# Reshaping a nanobody against a bacterial phosphatase-domain protein

The surface this nanobody covers is made of a helix, neighbouring strands and a loop, with charged side chains set around a nonpolar patch. It belongs to a bacterial tyrosine specific protein phosphatases domain-containing protein.

Target sequence: MKLVEPTDGIPINGIDVPRELYWVVSSPAPLAGMRYPQGDFPWPSLHAAGFSYVVSLHPGSYNPAPLELLFAEQLEDLFSGDPPADVNSERAKVERAVSAVLEAWRSGHGVVVHCVGGRGRTGTVLGCVLRELGFSAAEVIDFLDRVHKTRGKSGWPEAKWQSEFVDHWKTHA

Starting nanobody: QVQLVESGGGLVQPGRSLRLSCAASGYEYGINGMAWYRQAPGKQRELVASILGSRIIKYADSVKGRFTISRDNGKNTVYLQMNSLKPEDTAVYYCNVGYTAYWGQGTQVTVSS

The predicted pose of the binder on its target:
């Protein structure tokens, strides 16, 4: 299993790769992060690319058909760089999101994760998923940083808590 | 505040069937996974079956082919159809939302002659 470099992302009709959506792995099943879907987001194109499920870290009002909205919980935007206001609640939400992604992905289904920008919160959840898949913390943090720099952002993480959470993630056997 | 209510347990003879229900309330987004666990006296709680979304289903090896987990569309209710019940299925059955600390009170299933 190999990380998809942001410059090597598979094109998806009607979606800006990597600015709007970035691949994480393409095999054995698709895994991606993205920004919040705009009202005319081409869900059928995303489905045609092999994605079946959406994990939302910033719930909103959209119909992802033919994809299924698998999970939706509001994670705290850590744009300011501060840790979460309620660390225990935020940890639990991240853990549930990671479990939802892994359960779907390990069953052979393509999964896309989003928040607002597709960076801080999405990177935290995807980072922990990658830790569970056997990637080291250094490898994951460096990958997410490259992805978001290629997207025209200031890299990853947005807050120290995010990279520390990924670094200290305890994997399951 | 999330609340989970299990129902449908009882005393049955081996080979018979029961259907358990779990209704979740207080959960704003009802799309997260739900699961059934069971705990027999003196044993650890174990996963029986789980469902995530509409189609991502897992079963413990000991219940495969006999138990079926299902979910009511658009509602926070999950079911466990238990067929061909055996004495070793005797336990308190609990439901859980998305691998969280939220558990129901449990419903007793007793399979005995």
């Amino acid at each position: 299993m190999k990380l998809v470099e942001p410059t090597d992302g598979i094109p998806i009709n009607g979606i800006d790769v990597p600015r709007e959506l970035y691949w994480v792995v393409s095999s054995p099943a698709p895994l991606a992060g993205m920004r919040y879907p705009q009202g005319d987001f081409p869900w059928p194109s995303l489905h045609a690319a092999g994605f079946s499920y959406v994990v939302s870290l910033h719930p909103g009002s959209y119909n992802p058909a033919p994809l299924e909205l698998l999970f939706a919980e509001q994670l705290e935007d850590l744009f300011s760089g501060d840790p979460p206001a309620d660390v225990n609640s935020e940890r639990a939400k991240v853990e549930r999101a990671v479990s939802a992604v892994l359960e779907a992905w390990r069953s052979g289904h393509g999964v896309v994760v989003h928040c607002v920008g597709g960076r801080g919160r999405t990177g935290t959840v995807l980072g922990c998923v990658l830790r569970e898949l056997g990637f080291s913390a250094a490898e994951v943090i460096d990958f997410l940083d490259r992805v978001h720099k290629t997207r025209g952002k200031s890299g990853w993480p947005e807050a120290k808590w995010q990279s520390e959470f990924v670094d200290h993630w305890k994997t399951h056997a | 505040q999330v609340q989970l209510v299990e129902s449908g347990g009882g005393l049955v003879q081996p080979g018979r069937s029961l259907r358990l229900s779990c209704a979740a309330s207080g959960y704003e987004y009802g799309i997260n996974g739900m699961a059934w666990y069971r705990q027999a006296p003196g044993k650890q709680r174990e996963l029986v079956a789980s469902i995530l979304g509409s189609r991502i289903i897992k079963y413990a090896d000991s219940v495969k082919g006999r138990f079926t987990i299902s979910r009511d569309n658009g509602k926070n209710t999950v079911y466990l159809q238990m067929n061909s019940l055996k004495p070793e299925d005797t336990a308190v059955y609990y439901c859980n939302v998305g691998y969280t600390a939220y558990w129901g009170q449990g419903t007793q299933v007793t399979v005995s002659s």

Every structure and binding outcome here is predicted by computation, and none is measured. Numbering runs sequentially along each chain and follows no antibody scheme. Each mutant is compared with the baseline, the best design so far.

## S54R

Problem: Is predicted binding preserved, improved or reduced following S54R?

Solution: Reduced, so the starting design remains the baseline. In the binder's CDR2, Ser54 hydrogen-bonds to target Glu68 through both backbone and side chain. Arginine might seem a natural partner for glutamate, but the mutant cannot be placed reliably on the target. A short hydroxyl side chain probably fits this geometry better.

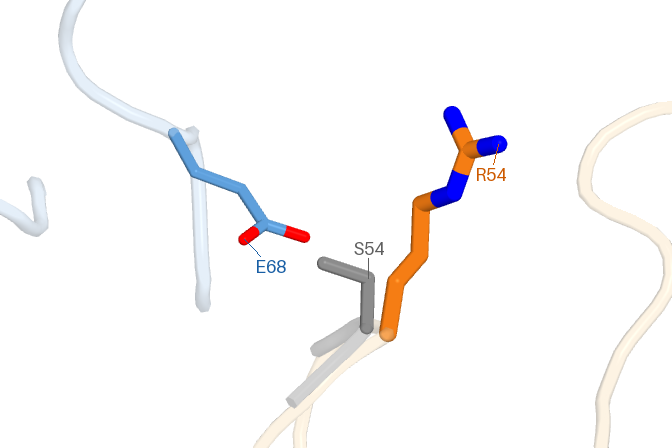
S54R beside target Glu68, with the old side chain gray, the new one orange and the target's residues blue. In every panel, a dashed line is a polar contact in that particular model; the text goes by what most predictions agree on, which may be fewer bonds.

## S50A

Problem: How does S50A affect the computed thermodynamic favourability of binding?

Solution: It goes down, and the serine stays. Binder Ser50 only grazes target Glu103, yet the alanine mutant has no dependable binding mode. So faint a contact does not readily explain the loss.

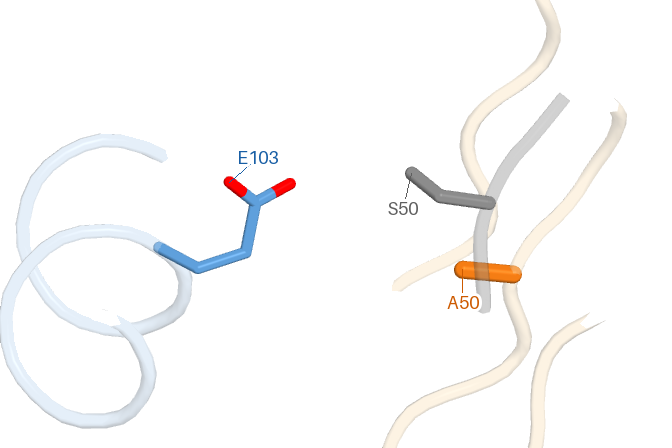
S50A shown with target Glu103.

## N32A/S50K/T100I

Problem: A colleague expects N32A/S50K/T100I to bind more poorly than the baseline. Do you agree?

Solution: The prediction sides with the colleague, and the mutant is dropped. In the baseline, binder Asn32 rests on target Phe71 and hydrogen-bonds to target Glu73, while binder Ser50 and Thr100 meet target Glu103 and Arg96, respectively. Alanine cannot supply that side-chain hydrogen bond, but the mutant's placement is uncertain and no single replacement can be blamed.

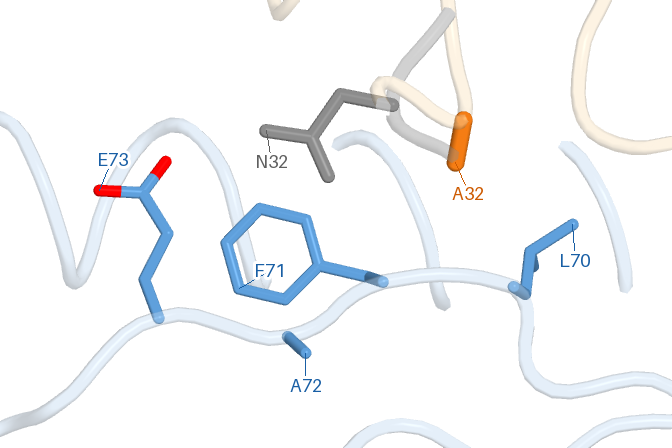
N32A overlaid on the earlier design's pose, with target Leu70, Phe71, Ala72 and Glu73.

## Y29V/G53H/Y99H

Problem: Does Y29V/G53H/Y99H preserve, improve or reduce modelled binding?

Solution: It reduces it, and the baseline stands. Binder Tyr29 lies against target Pro59, and binder Gly53 skims target Glu68 and Leu70. In CDR3, Tyr99 sits on target Ser99 and hydrogen-bonds to target Glu103. The shorter histidine may miss that glutamate, though no trustworthy complex emerges to show this.

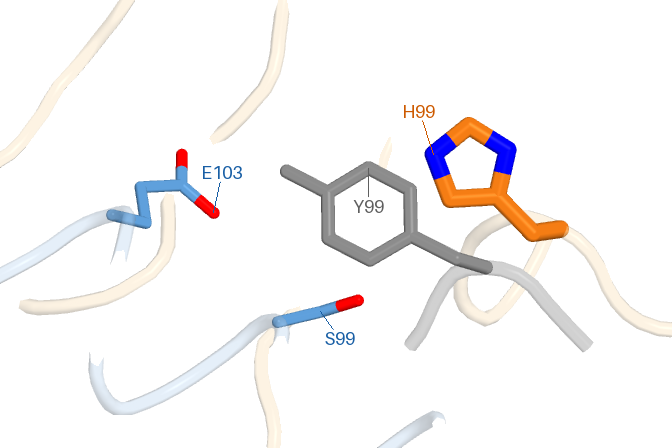
Y99H overlaid on the earlier design's pose, with target Ser99 and Glu103.

## Y29F/G33R

Problem: What happens to the predicted favourability of binding with Y29F/G33R?

Solution: It rises sharply, and this mutant becomes the baseline. In CDR1, Gly33 has no lasting contact, whereas Arg33 forms a salt bridge with target Glu103. Binder Phe29 gives up the tyrosine's contact with target Pro59. Elsewhere, binder Tyr99 gains a hydrogen bond to the backbone of target Ser99, while binder Asn32, Leu52 and Ile56 each shed some packing. The new charge pair is a plausible source of the gain, but neither replacement is tested alone.

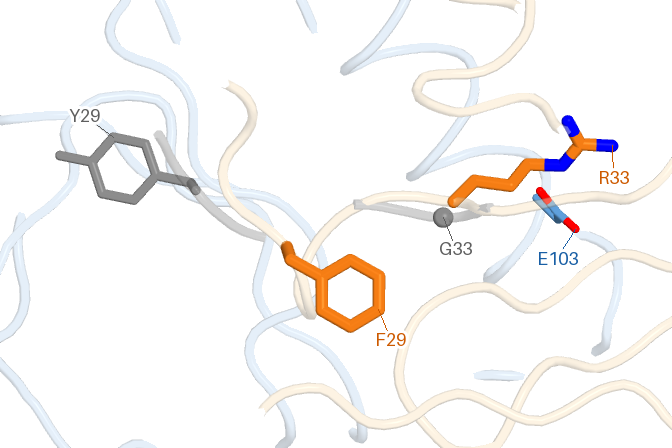
Y29F/G33R with target Glu103, the old binder overlaid on the new pose.

## L52F/I56V

Problem: Is it true, as a colleague suspects, that L52F/I56V is predicted to bind less well than the baseline?

Solution: Yes, far less well, so it is set aside. Binder Leu52 nestles against target Leu70 and Glu103, and binder Ile56 against target Tyr53, Ala104 and His109. The mutant finds no convincing position. Enlarging one side chain while trimming the other may spoil a closely fitted patch.

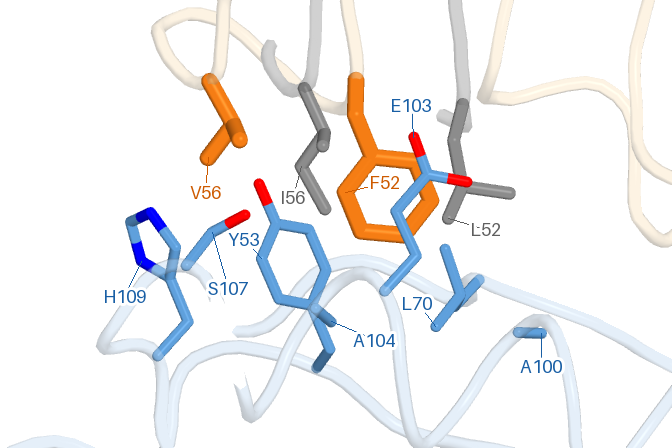
L52F/I56V among target residues including Tyr53, Leu70, Glu103, Ala104 and His109.

## R55I/G98W

Problem: Following R55I/G98W, is computed binding preserved, improved or reduced?

Solution: Greatly reduced, and neither replacement is kept. Binder Arg55 leans on target Tyr53 and forms a salt bridge with target Glu68, while binder Gly98 just brushes target Arg96. Isoleucine removes the charge, and tryptophan adds a bulky ring where there may be little room. Either could explain why the modelled complex becomes unreliable.

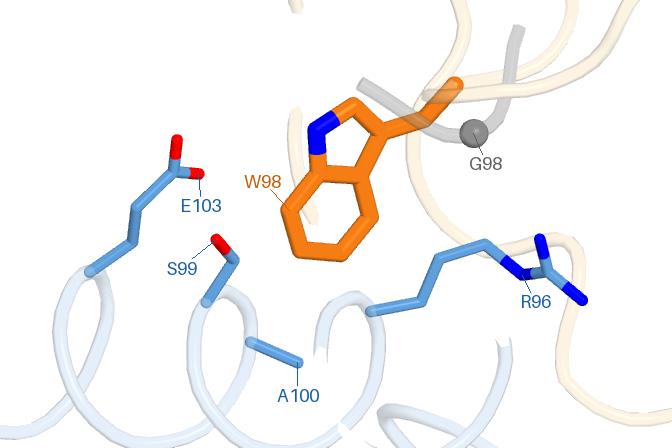
G98W with target Arg96, Ser99, Ala100 and Glu103.

## S50G/G98A/Y99F

Problem: How does the modelled favourability of binding respond to S50G/G98A/Y99F?

Solution: It falls, leaving the baseline unchanged. Binder Phe99 still covers target Ser99 and Ala100, but loses the tyrosine's hydrogen bonds to their backbone and to target Glu103. Binder Gly50 loses the serine's faint contact with that glutamate, and binder Ala98, like glycine, only grazes target Arg96. The missing tyrosine hydroxyl is a likely cause, although it is not isolated here.

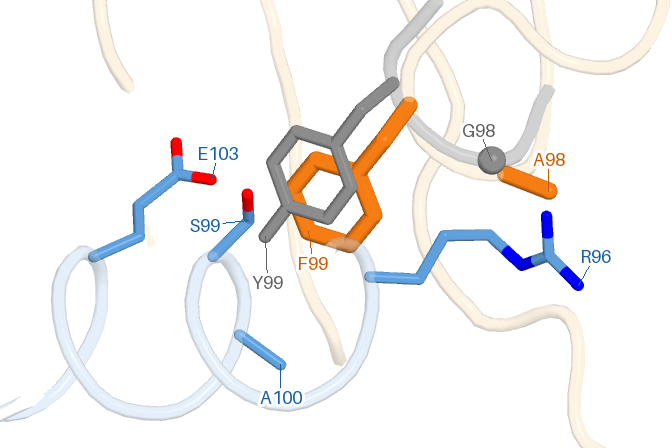
G98A/Y99F with target Arg96, Ser99, Ala100 and Glu103.

## R33H/S54P/K58L

Problem: A colleague predicts weaker binding for R33H/S54P/K58L. What is your opinion?

Solution: Computed binding is indeed much weaker, and the mutant is discarded. No credible complex forms, so we reason from the old contacts. Histidine, shorter and mostly neutral, is a poor substitute for binder Arg33 opposite target Glu103. Proline has neither the hydroxyl nor the backbone NH of binder Ser54 to offer target Glu68. Replacing binder Lys58 removes a positive charge at the fringe of target Glu103 and Ser107. Any of these may contribute.

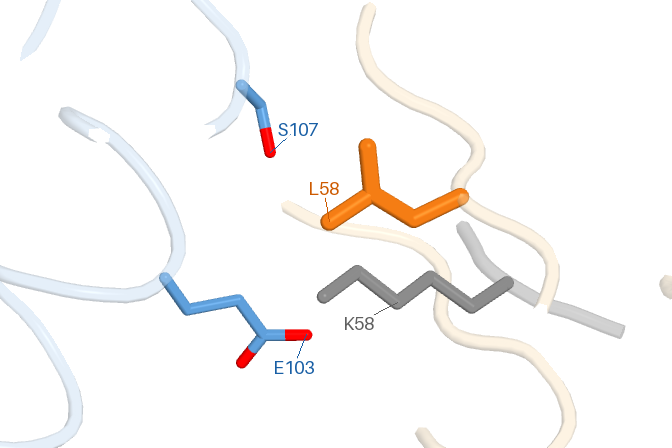
K58L with target Glu103 and Ser107.

## A101L

Problem: Is binding expected to be preserved, improved or reduced by A101L?

Solution: Much improved, and Leu101 joins the baseline. In CDR3, Ala101 scarcely reaches target Arg96, whereas leucine lies against it. Arginine has a long hydrocarbon stem, which probably suits a larger nonpolar neighbour. Binder Thr100 also gains a hydrogen bond to that arginine, and binder Asn32 one to target Glu68, while binder Tyr99 loses its bond to the backbone of target Ser99.

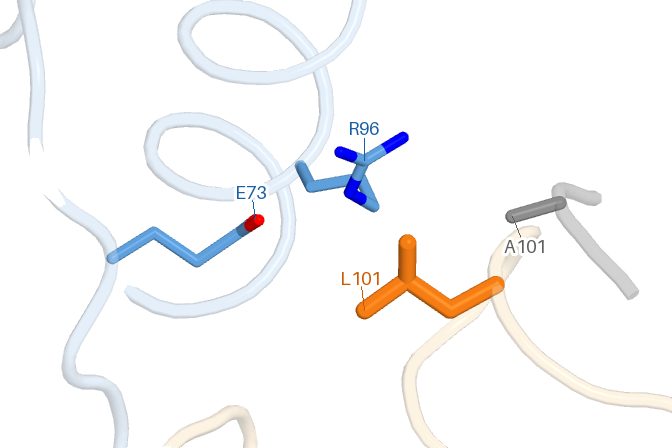
A101L with target Glu73 and Arg96.

## G30A/L52Y

Problem: How is the predicted thermodynamic favourability of binding affected by G30A/L52Y?

Solution: It drops steeply, and the baseline holds. Binder Gly30 makes a backbone-to-backbone hydrogen bond with target Ala72, and binder Leu52 fits against target Leu70 and Glu103. The mutant has no well-defined placement, and this comparison cannot separate the two replacements.

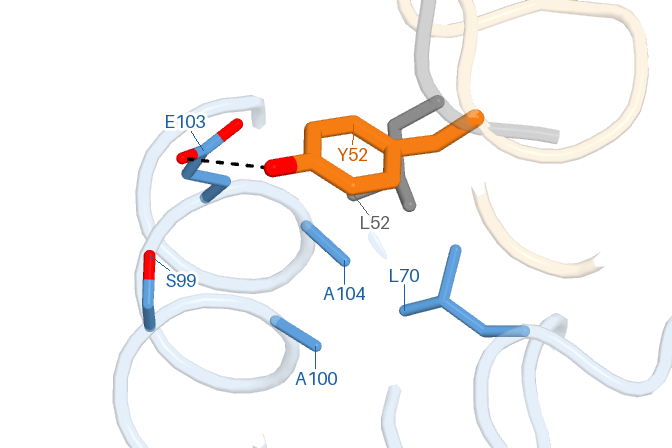
L52Y with target Leu70, Ser99, Ala100, Glu103 and Ala104.

## L52Y

Problem: Is a colleague justified in expecting L52Y alone to bind more poorly than the baseline?

Solution: Yes, predicted binding is far poorer, and the leucine stays. Even with binder Gly30 intact, the nanobody cannot be positioned with confidence, so the tyrosine is enough to cause a large loss. The space beside target Leu70 and Glu103 seems to suit a branched aliphatic side chain better than a broad aromatic ring.

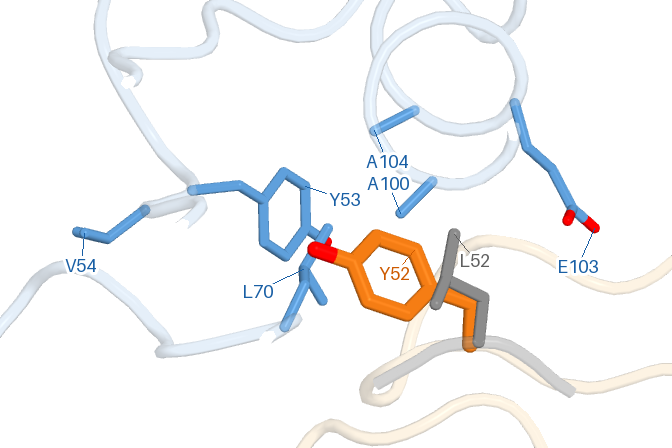
L52Y overlaid on the earlier design's pose, with target residues including Tyr53, Leu70, Ala100 and Glu103.

## G30S/K58N/T100D

Problem: Does G30S/K58N/T100D leave predicted binding preserved, improved or reduced?

Solution: Improved, and all three replacements are carried forward. Binder Ser30 keeps the backbone bond to target Ala72. Binder Asn58 hydrogen-bonds to target Glu103, where lysine only rests against it, and binder Asp100 exchanges threonine's hydrogen bond to target Arg96 for packing and a salt bridge.

Binder Leu52 and Ile56 regain contact with target Ala100 and Glu103, respectively, although binder Ile56 leaves target His109 and binder Asn32 loses its bond to target Glu68. Better polar pairing may explain the gain, but the credit belongs to the set.

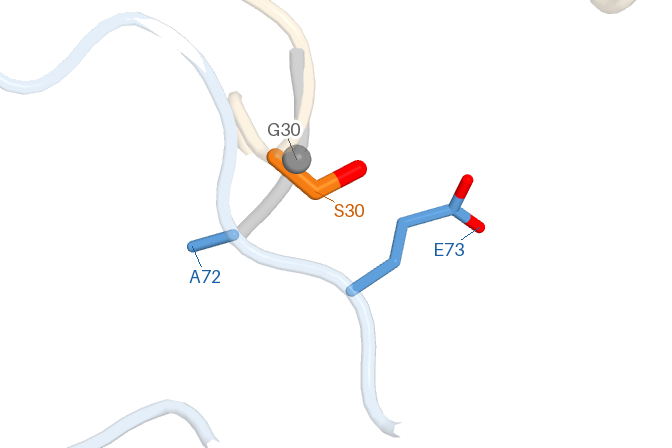
G30S with target Ala72 and Glu73.

## R33N/L52W/I56L

Problem: What does R33N/L52W/I56L do to the computed favourability of binding?

Solution: It lowers it greatly, so none of these is adopted. Asparagine cannot reproduce binder Arg33's salt bridge with target Glu103. Tryptophan may crowd the site of binder Leu52 between target Leu70, Ala100 and Glu103, and leucine shifts the branching of binder Ile56 against target Tyr53, Glu103 and Ala104. With the mutant's position unresolved, these remain inferences.

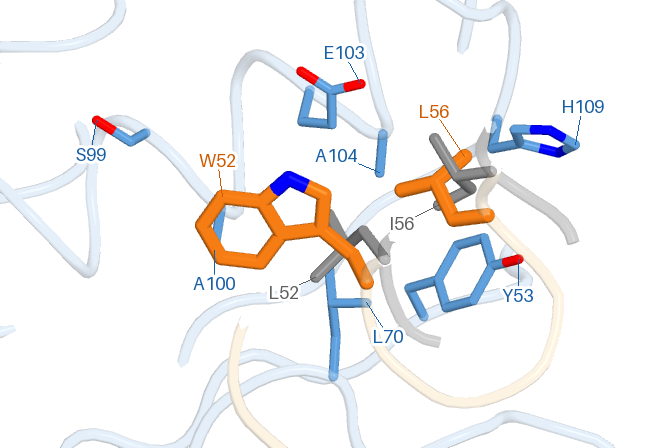
L52W/I56L among target residues including Tyr53, Leu70, Ala100, Glu103 and Ala104.

## G53D

Problem: A colleague thinks G53D weakens modelled binding. Would you say the same?

Solution: It does weaken it, and the glycine is retained. Binder Gly53 lightly touches target Glu68 and Leu70. Aspartate adds packing and a hydrogen bond with target Tyr53, but brings its negative charge close to target Glu68. Binder Ser54 loses its hydrogen bonds to that glutamate, and binder Leu52 leaves target Ala100. Repulsion and rearrangement appear to outweigh the new contacts, which also include binder Arg55 with target His109 and binder Ile56 with target Leu70.

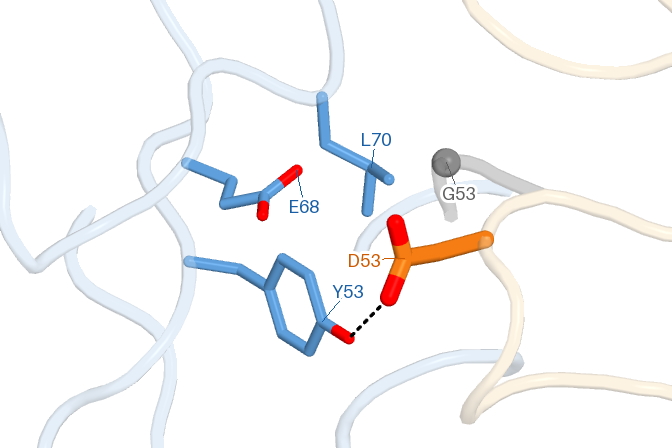
G53D with target Tyr53, Glu68 and Leu70.

## S30M/N32W

Problem: After S30M/N32W, is expected binding preserved, improved or reduced?

Solution: Reduced, so the baseline stays. Binder Ser30 and Asn32 form backbone-to-backbone hydrogen bonds with target Ala72 and Leu70, respectively. Both bonds vanish, leaving methionine in marginal contact and tryptophan merely resting on the leucine. Target Glu103 gains packing from binder Tyr99 but loses hydrogen bonds from binder Ser50 and Asn58. The added bulk may ease CDR1 away from the target's backbone.

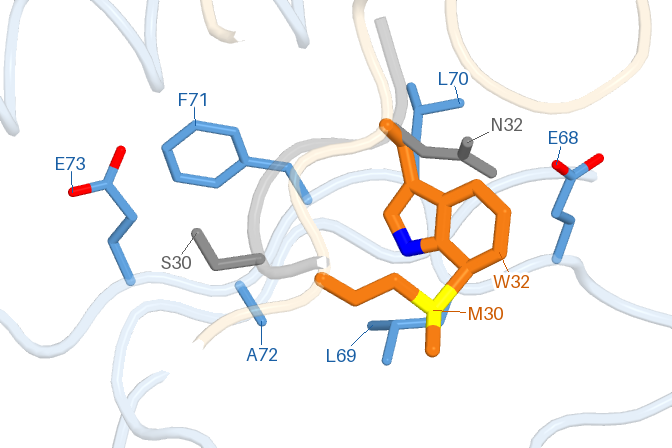
S30M/N32W along the target stretch from Glu68 to Glu73.

## Y99V

Problem: How does Y99V affect the predicted favourability of binding?

Solution: It goes down a long way, and the tyrosine is kept. Binder Tyr99 lies across target Arg96, Ser99 and Ala100, hydrogen-bonding to the backbone of the last and to target Glu103. Valine hardly reaches target Ser99. Binder Ser30 also loses its bond to target Ala72, and binder Ile31 its packing against target Glu73 and Arg96, suggesting that the tyrosine helps seat CDR1 as well.

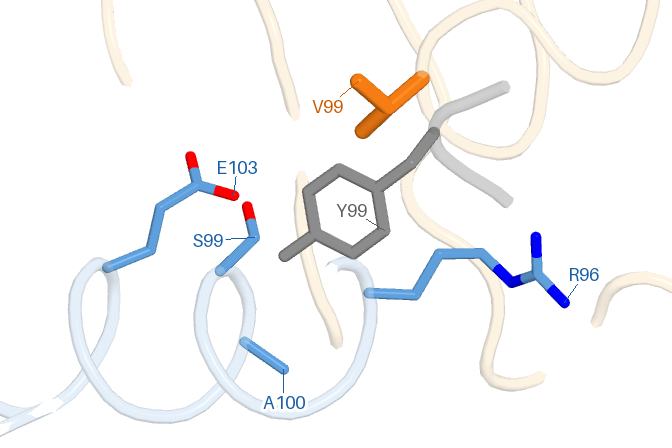
Y99V with target Arg96, Ser99, Ala100 and Glu103.

## The design and its interface

The best design overall carries Y29F/G30S/G33R/K58N/T100D/A101L. It is predicted to bind far better than the starting nanobody, with a confidently modelled interface.

Final sequence: QVQLVESGGGLVQPGRSLRLSCAASGYEFSINRMAWYRQAPGKQRELVASILGSRIINYADSVKGRFTISRDNGKNTVYLQMNSLKPEDTAVYYCNVGYDLYWGQGTQVTVSS

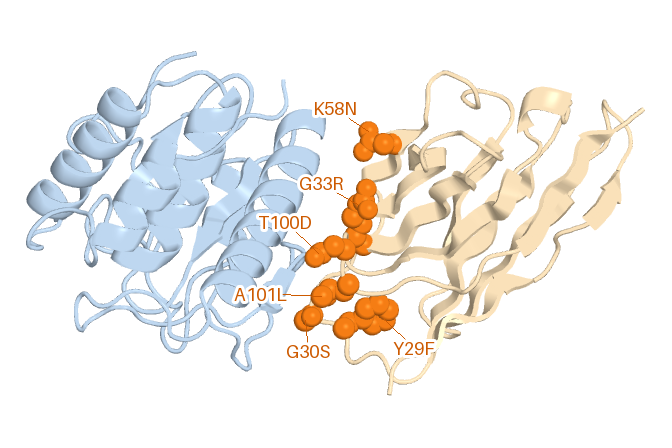
The whole final complex, with the target pale blue, the binder pale orange and side chains that differ from the start as orange spheres.

What does this target want from a binder? Along its helix, the predictions favor polar partners around target Glu103: a positive arginine at binder position 33, and hydrogen bonds from binder Ser50, Asn58 and Tyr99. That tyrosine appears to need both its ring and its hydroxyl. Target Arg96 is best served by an acidic side chain at binder position 100, together with nonpolar packing from binder Leu101 and Ile31.

Between helix and strands, the predictions favor aliphatic binder Leu52 and Ile56, with binder Arg55 bonding to target Tyr53 and a small hydrogen-bond donor, binder Ser54, facing target Glu68. Modest side chains at binder positions 30 and 32 seem to let CDR1 pair with the target's backbone. On the binder, the predictions argue against aromatic rings at position 52, negative charge at 53, a long side chain at 54 and a small one at 99.